An asparagine in a loop just after a strand marks the middle of this site, with a nonpolar patch to one side and a helix to the other. The target is a STAS/SEC14 domain-containing protein from Candidatus Lokiarchaeota, possibly just one domain of it, and the binder is a 64-residue minibinder.

Target sequence: MKRGNQYYSVEADQEKNRVHFVMQGTIPDVETISNFEPDWHTTVGELKSGFTILGDLSKCAPLPEDVEALNQQVQGWLMQQGCSKVAQLVGDLNVMSQVNSFAERSGMKNVLRAFNIRRTAEMWLDMK

Starting binder: SRAAEFKELMIEELENFRKMGMSPEKLAKFAKERTKKLKEREKEDAEEEEAERTGGFFAKKKKK

This is the structural model for those sequences.
Amino acid sequence: MKRGNQYYSVEADQEKNRVHFVMQGTIPDVETISNFEPDWHTTVGELKSGFTILGDLSKCAPLPEDVEALNQQVQGWLMQQGCSKVAQLVGDLNVMSQVNSFAERSGMKNVLRAFNIRRTAEMWLDMK
Amino acid sequence: SRAAEFKELMIEELENFRKMGMSPEKLAKFAKERTKKLKEREKEDAEEEEAERTGGFFAKKKKK
Repeated sequence: MKRGNQYYSVEADQEKNRVHFVMQGTIPDVETISNFEPDWHTTVGELKSGFTILGDLSKCAPLPEDVEALNQQVQGWLMQQGCSKVAQLVGDLNVMSQVNSFAERSGMKNVLRAFNIRRTAEMWLDMK
Repeated sequence: SRAAEFKELMIEELENFRKMGMSPEKLAKFAKERTKKLKEREKEDAEEEEAERTGGFFAKKKKK
């Protein structure tokens, strides 16, 4: 079941044990995505430990500070739930810098990677 | 083969990052890391082809 609004969506793919995540547009504040955390929690509840995430941020503007902090908080929770790899599609080097900076600060460099082609990201997530 | 597909996509991906303005130093780092993964894939594909060519299937059929 796909959950979200006009700015984001999360959907469980039980066959691949994967979350399909989209974040898009210009998100002005955390109130605009007030269901972000519960939608992630419910979606991950449909999956098993070791799940992967395919995130599509290719149409997303850089996040304001409070929205970025919320997204980072959820990413930390996801790792605690057994997330094994995160592939992030980016369309802008500034967004890529946000993703890479977070991965370095959080110790996630080995499990979180940026891509600009969806098929490449999928192939990486499928590797052991 | 999967390795051939990955190689083609990797080349396209690196070109996309270059067009987006990624520095030559960062491009080289990405290319080196991706090349290591490609070589691992190529090795796995070659091992599968050699196993098929050396009659692993036929060896199983010969047992009585």

The asparagine is the target's N116. In the starting design, the binder's first helix runs from the target's R119 and M123, past I117 and N116, to L93 and M96. Its second helix lies along the target's strand from R113 to F115.

Every structure here is computed, and every verdict on binding is a prediction drawn from the modelled interface, with nothing measured. Each variant makes one edit to the reference, the leading design at that point, and is compared with it.

## Variant 1: L9Y

The binder's L9, in the first helix, rests against the target's R119. With tyrosine in its place, the design is far less likely to bind, by the model. No reliable placement on the target emerges, so there are no new contacts to read. Leucine may fit closely against the nonpolar stem of the arginine in a way that a large, rigid ring cannot.

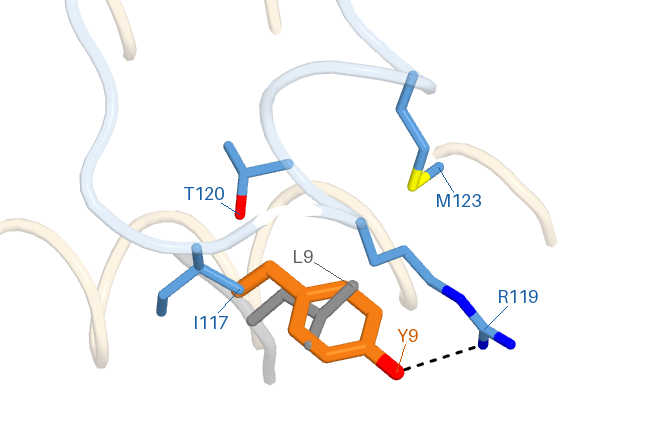
L9Y near the target's I117, R119, T120 and M123, with the old side chain in gray, the new one in orange and target residues in blue. Only one of the repeated predictions is pictured each time, with dashes for its possible hydrogen bonds; only those that persist from model to model count as bonds in the text.

## Variant 2: E33D

On the second helix, the binder's E33 forms a salt bridge with the target's R113. Shortening it to aspartate brings a predicted gain, and E33D enters the reference. D33 keeps the salt bridge and also lies against R113. The shorter acid probably holds the same charge pair more compactly, with less flexibility to give up on binding.

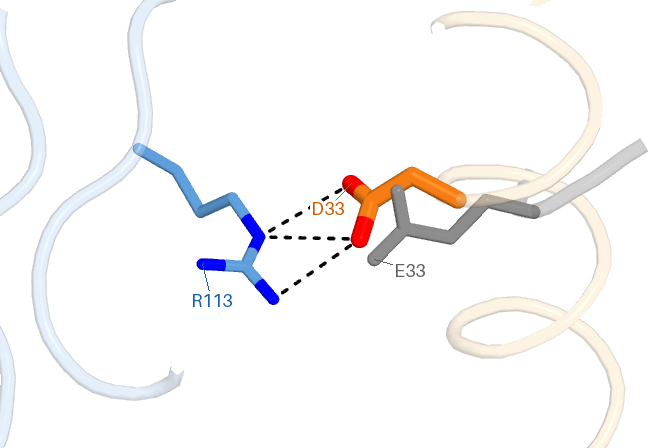
E33D with the target's R113.

## Variant 3: F30K

The binder's F30, also in the second helix, leans on the target's M96. Lysine here gives a large predicted loss, and the model cannot settle on a bound arrangement. An aromatic ring is a good partner for methionine, so the likely cost is trading that nonpolar cover for a flexible chain whose charged tip prefers water.

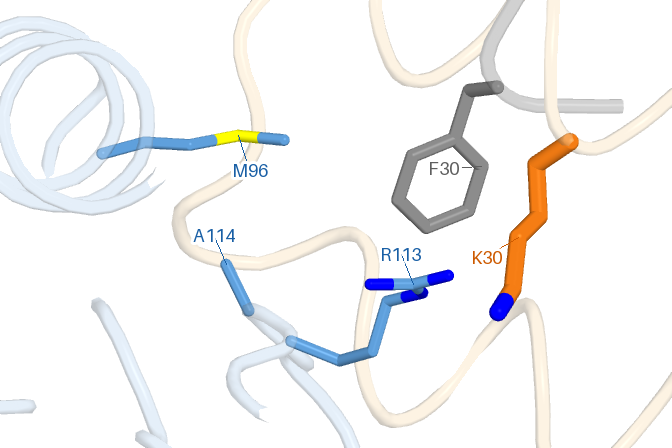
F30K laid onto the earlier design's pose, with the target's M96, R113 and A114.

## Variant 4: E5W

Near the start of the first helix, the binder's E5 pairs with the charge of the target's R119 and touches M123. The model finds the tryptophan variant much less likely to bind and gives it no trustworthy position. Tryptophan could in principle suit a methionine neighbour, but it cannot make the salt bridge, and its bulk may be hard to accommodate.

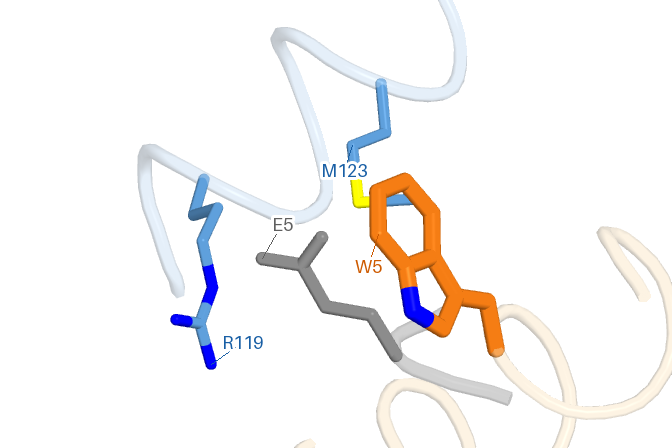
E5W beside the target's R119 and M123.

## Variant 5: E40Q

The binder's E40, further along the second helix, only grazes the target's M127. Changing it to glutamine makes the design more likely to bind, by the model, and the edit is carried forward with E33D.

Q40 now sits properly against M127, plausibly because a neutral amide is easier than an acid to bring up to a nonpolar side chain. Elsewhere, the binder's R34 is no longer close to the like charge of the target's R113, which may also help, and the binder's M20 loses contact with the target's D92.

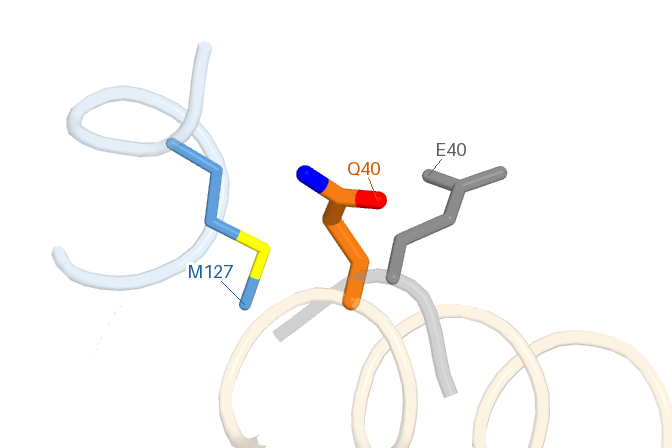
E40Q next to the target's M127.

## Variant 6: E13N

The binder's E13, midway along the first helix, lies against the target's F115, N116 and I117. It also hydrogen bonds with N116, with backbone atoms involved on both sides. Asparagine at this position produces a large predicted loss, leaving the binding mode uncertain. The edit removes both length and negative charge, and either could matter for reaching and bonding to the loop's backbone.

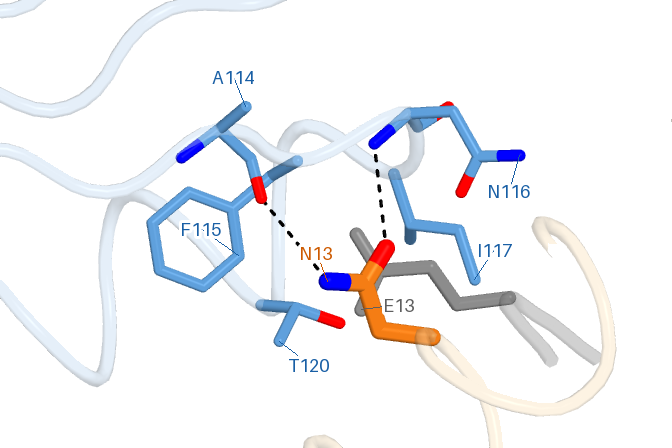
E13N with the target's A114, F115, N116, I117 and T120.

## Variant 7: E13Y

Tyrosine is next in place of the binder's E13, which nests against the target's F115 to I117 and hydrogen bonds to N116. By the model, this design is far less likely to bind, and no dependable complex results. Although tyrosine can form hydrogen bonds, its ring probably cannot put a polar group where glutamate puts its carboxylate.

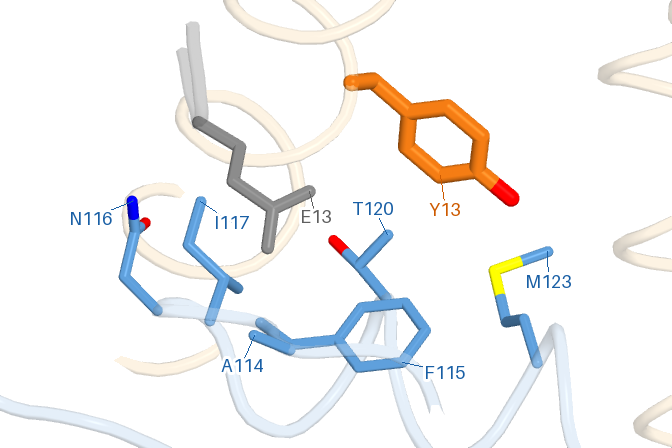
E13Y superimposed on the earlier design's pose, with the target's A114 to I117, T120 and M123.

## Variant 8: F17R

One helical turn on, the binder's F17 contacts the target's V90, L93, M96 and N116. Substituting arginine leads to a large predicted loss, and the model is unsure where the binder belongs. These neighbours are mostly nonpolar and include no acid, so arginine would likely bury an unpaired charge while giving up the ring's fit.

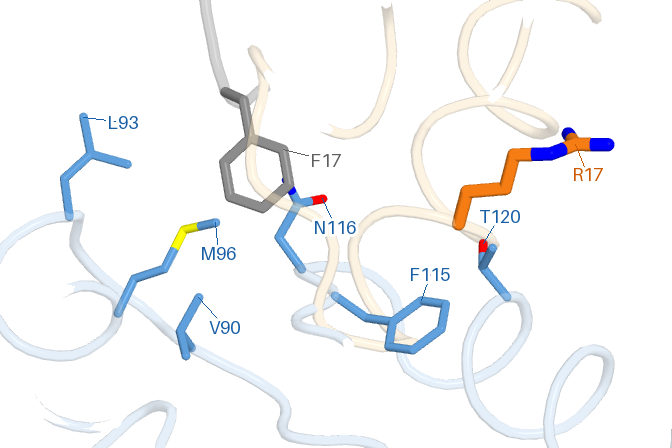
F17R laid onto the earlier design's pose, among the target's V90, L93, M96, F115, N116 and T120.

## Variant 9: L9V

In the current reference, the binder's L9 touches the target's T120 as well as R119. Valine leaves the design much less likely to bind, by the model, with no credible docked structure. It has a shorter reach than leucine and is less comfortable in a helix. Since the larger tyrosine also fares badly, the position seems to need leucine's size and shape, beyond simple hydrophobicity.

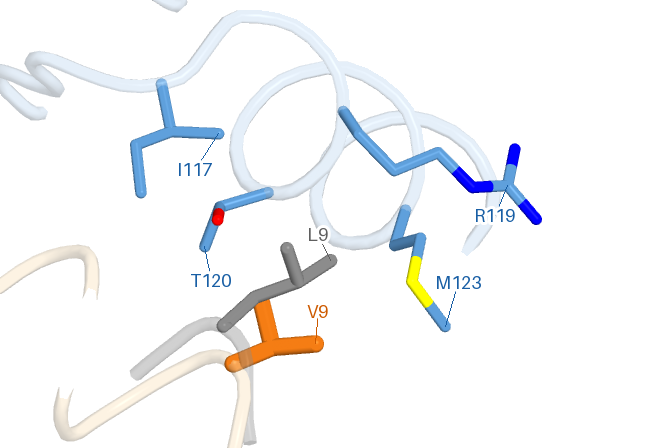
L9V placed on the earlier design's pose, with the target's I117, R119, T120 and M123.

## Variant 10: F30Y

The binder's F30 at this stage just brushes the target's A114. Adding a hydroxyl to make tyrosine leaves predicted binding about level, and the reference keeps phenylalanine.

Y30 lies against the target's M96. The binder's E13 gains a hydrogen bond to the backbone of the target's I117, and M20 again meets D92, without net benefit. Set beside the lysine result, this suggests that the ring matters and the hydroxyl is merely tolerated.

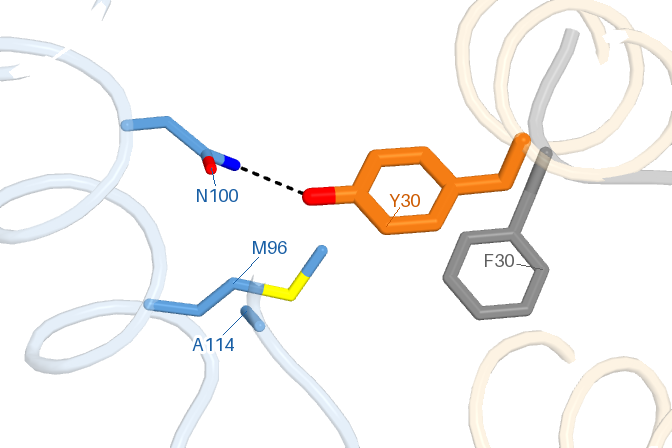
F30Y with the target's M96, N100 and A114.

## Variant 11: K37L

The binder's K37, in the second helix, touches the target's W124 and carries its positive charge close to the target's R113. Leucine yields a large predicted gain, and K37L joins E33D and E40Q in the reference.

L37 rests against both W124 and R113. The edit probably removes a repulsion while supplying a nonpolar surface that suits the tryptophan ring and the arginine's stem. The gain comes even though the binder's R34 and K36 now sit near R113, so like charges in this area are not all equally costly.

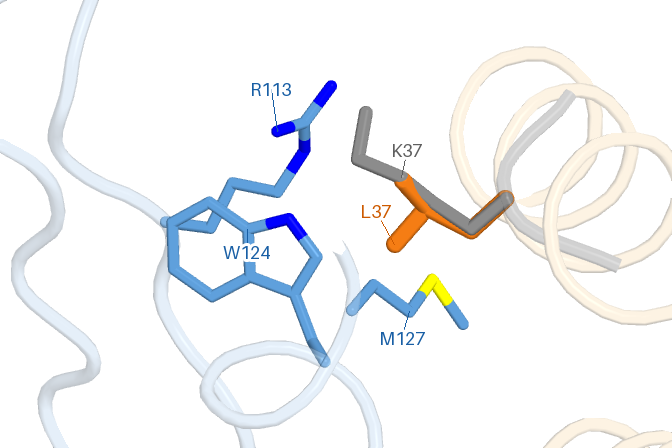
K37L with the target's R113, W124 and M127.

## Variant 12: F17M

The ring of the binder's F17 now meets the target's F115 along with V90, L93, M96 and N116. Exchanging it for methionine makes the design far less likely to bind, by the model.

M17 retains only L93 and M96. The binder's E13 also loses its hydrogen bonds with N116 and its contact with F115, and new contacts from E13 to the target's T120 and from D33 to the target's K109 do not compensate. The ring appears both to fill the nonpolar patch and to help keep E13 seated.

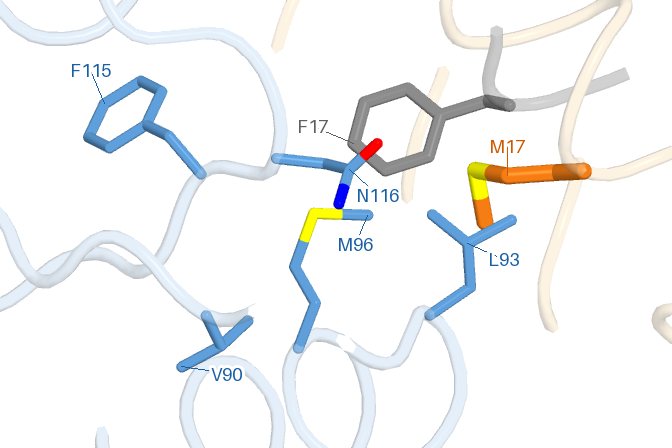
F17M among the target's V90, L93, M96, F115 and N116.

## Variant 13: F6P

Early in the first helix, the binder's F6 covers the target's T120, M123 and M127. A large predicted loss follows its replacement by proline, and the model finds no convincing way to dock the binder. Proline removes the broad aromatic surface and lacks the backbone hydrogen that a helix needs, so lost contact and a distorted helix are both plausible causes.

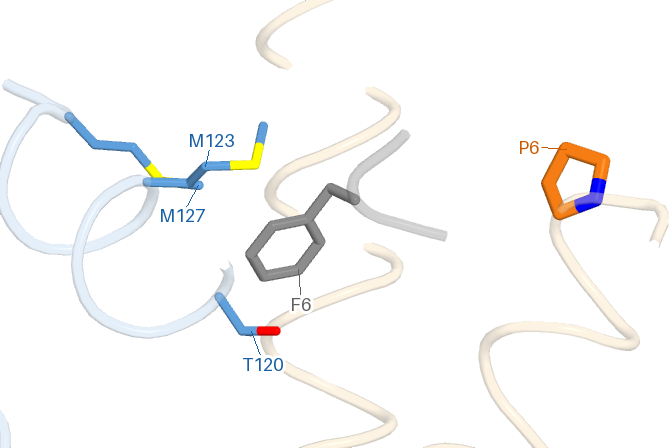
F6P overlaid on the earlier design's pose, with the target's T120, M123 and M127.

## Variant 14: E13Q

The binder's E13 still contacts the target's F115 to I117 and hydrogen bonds with N116. Glutamine, nearly identical in shape, is far less likely to bind, by the model, and its placement is unreliable. Length alone therefore seems insufficient. The carboxylate itself is the probable requirement, as it accepts hydrogen bonds from backbone amides more strongly than a neutral group does.

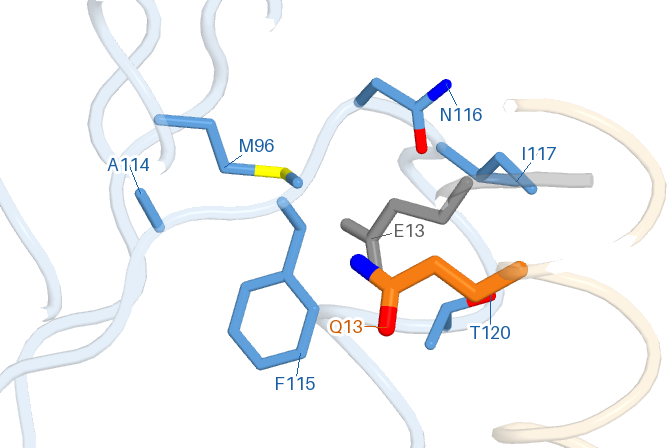
E13Q with the target's M96, A114 to I117 and T120.

## Variant 15: L37I

The binder's L37 sits against the target's R113 and W124. Its isomer isoleucine makes little predicted difference, so leucine stays. I37 keeps both partners and reaches the target's M127, while the binder's F6 loses M127 and K36 is no longer near R113. Either branching pattern seems able to supply the nonpolar bulk this spot favors.

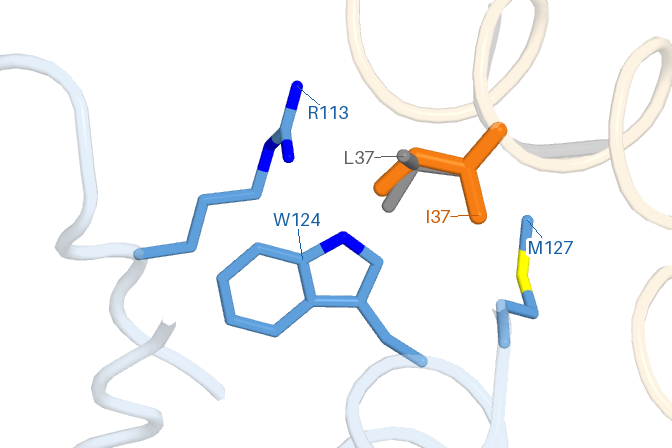
L37I beside the target's R113, W124 and M127.

## Variant 16: E13K

Lysine reverses the charge of the binder's E13, the hydrogen-bonding partner of the target's N116 and neighbour of F115 and I117. The result is a large predicted loss, with no well-defined complex. Lysine's tip donates hydrogen bonds and cannot accept them, which fits the inference that this loop wants a carboxylate at glutamate's reach.

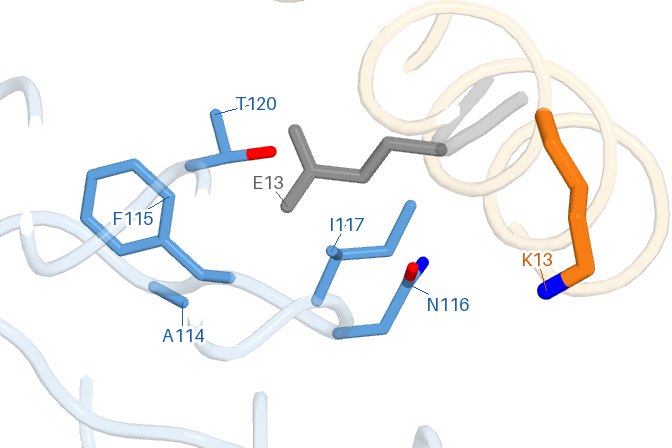
E13K laid onto the earlier design's pose, with the target's A114 to I117 and T120.

## Variant 17: F17T

Small, polar threonine replaces the binder's F17, which spans the target's V90, L93, M96, F115 and N116. The model rates this design less likely to bind.

T17 hydrogen bonds to N116 but gives up the nonpolar contacts, the likely source of the loss. The binder's E13 loses its backbone hydrogen bond to N116, N16 lies less closely against that residue, and M20 trades the target's G91 for D92. D33 gains a salt bridge to the target's K109. The new hydrogen bond may soften the loss, though the contacts do not fully explain why threonine costs less than methionine.

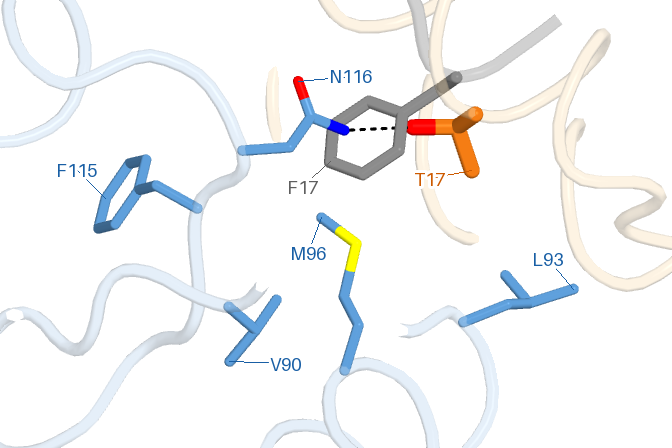
F17T with the target's V90, L93, M96, F115 and N116.

## Variant 18: L37P

Proline takes the place of the binder's L37, which contacts the target's R113 and W124 from within the second helix. This variant is much less likely to bind, by the model.

P37 touches only the target's M127, and the binder's Q40 and E44 both lose that methionine. The first helix picks up contacts, F6 with the target's W124 and both L9 and E13 with T120, and K36 is no longer near R113. Proline probably disturbs the second helix as well as removing leucine's side chain, outweighing those changes.

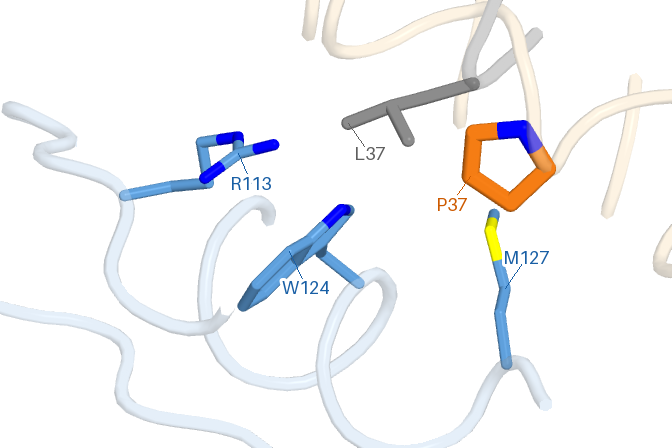
L37P with the target's R113, W124 and M127.

## Variant 19: E12M

The binder's E12, in the first helix, lies against the target's I117. Changing it to methionine causes a large predicted loss.

M12 still touches I117, a chemically reasonable pairing, so the local contact does not explain the result. Further away, the binder's N16 loosens against the target's N116, F17 loses F115 and M22 loses M96, while K29 gains a salt bridge to the target's E104. A shift in how the binder sits may be responsible.

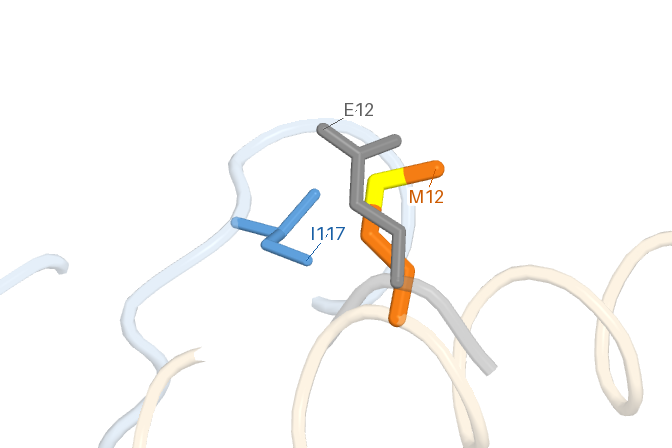
E12M next to the target's I117.

## The final design

The best design overall carries E33D, E40Q and K37L, all in the second helix. By the model, it is far more likely to bind than the starting design, and its interface is predicted with confidence.

Final binder: SRAAEFKELMIEELENFRKMGMSPEKLAKFAKDRTKLLKQREKEDAEEEEAERTGGFFAKKKKK

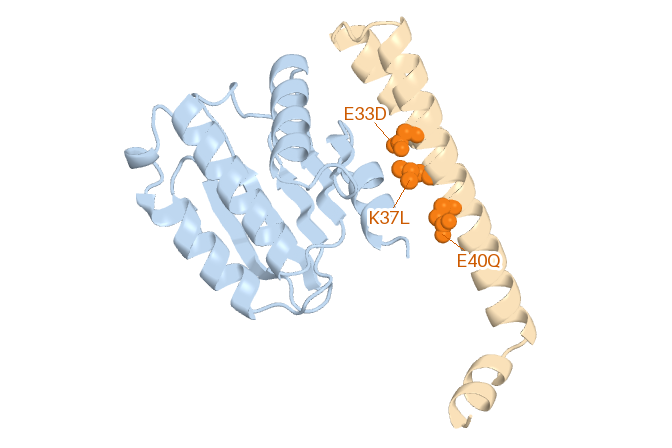
The whole final complex, with the target in pale blue, the binder in pale orange and the side chains that differ from the start as orange spheres.

## What this target wants

The predictions favor keeping the first helix's contacts intact. At the target's N116 loop, they call for glutamate at binder position 13, where asparagine, glutamine, tyrosine and lysine all bring large predicted losses. Position 17 does best with phenylalanine against the target's V90, L93, M96 and F115, ahead of charged, flexible or small replacements. Along the target's helix, the model prefers E5 paired with R119, F6 over M123 and M127, and L9 against R119. It also prefers E12 to methionine, for unclear reasons. Positions 5, 6 and 12 have each seen just one substitute, so their tolerance is largely unknown.

On the second helix, the predictions favor an aromatic ring at position 30 near the target's M96, aspartate at 33 to pair with R113, leucine or isoleucine at 37 against R113 and W124, and neutral glutamine at 40 beside M127. They argue against lysine at 30 or 37, bulky aromatics at 5 or 9, valine at 9, and proline at the helical positions 6 and 37.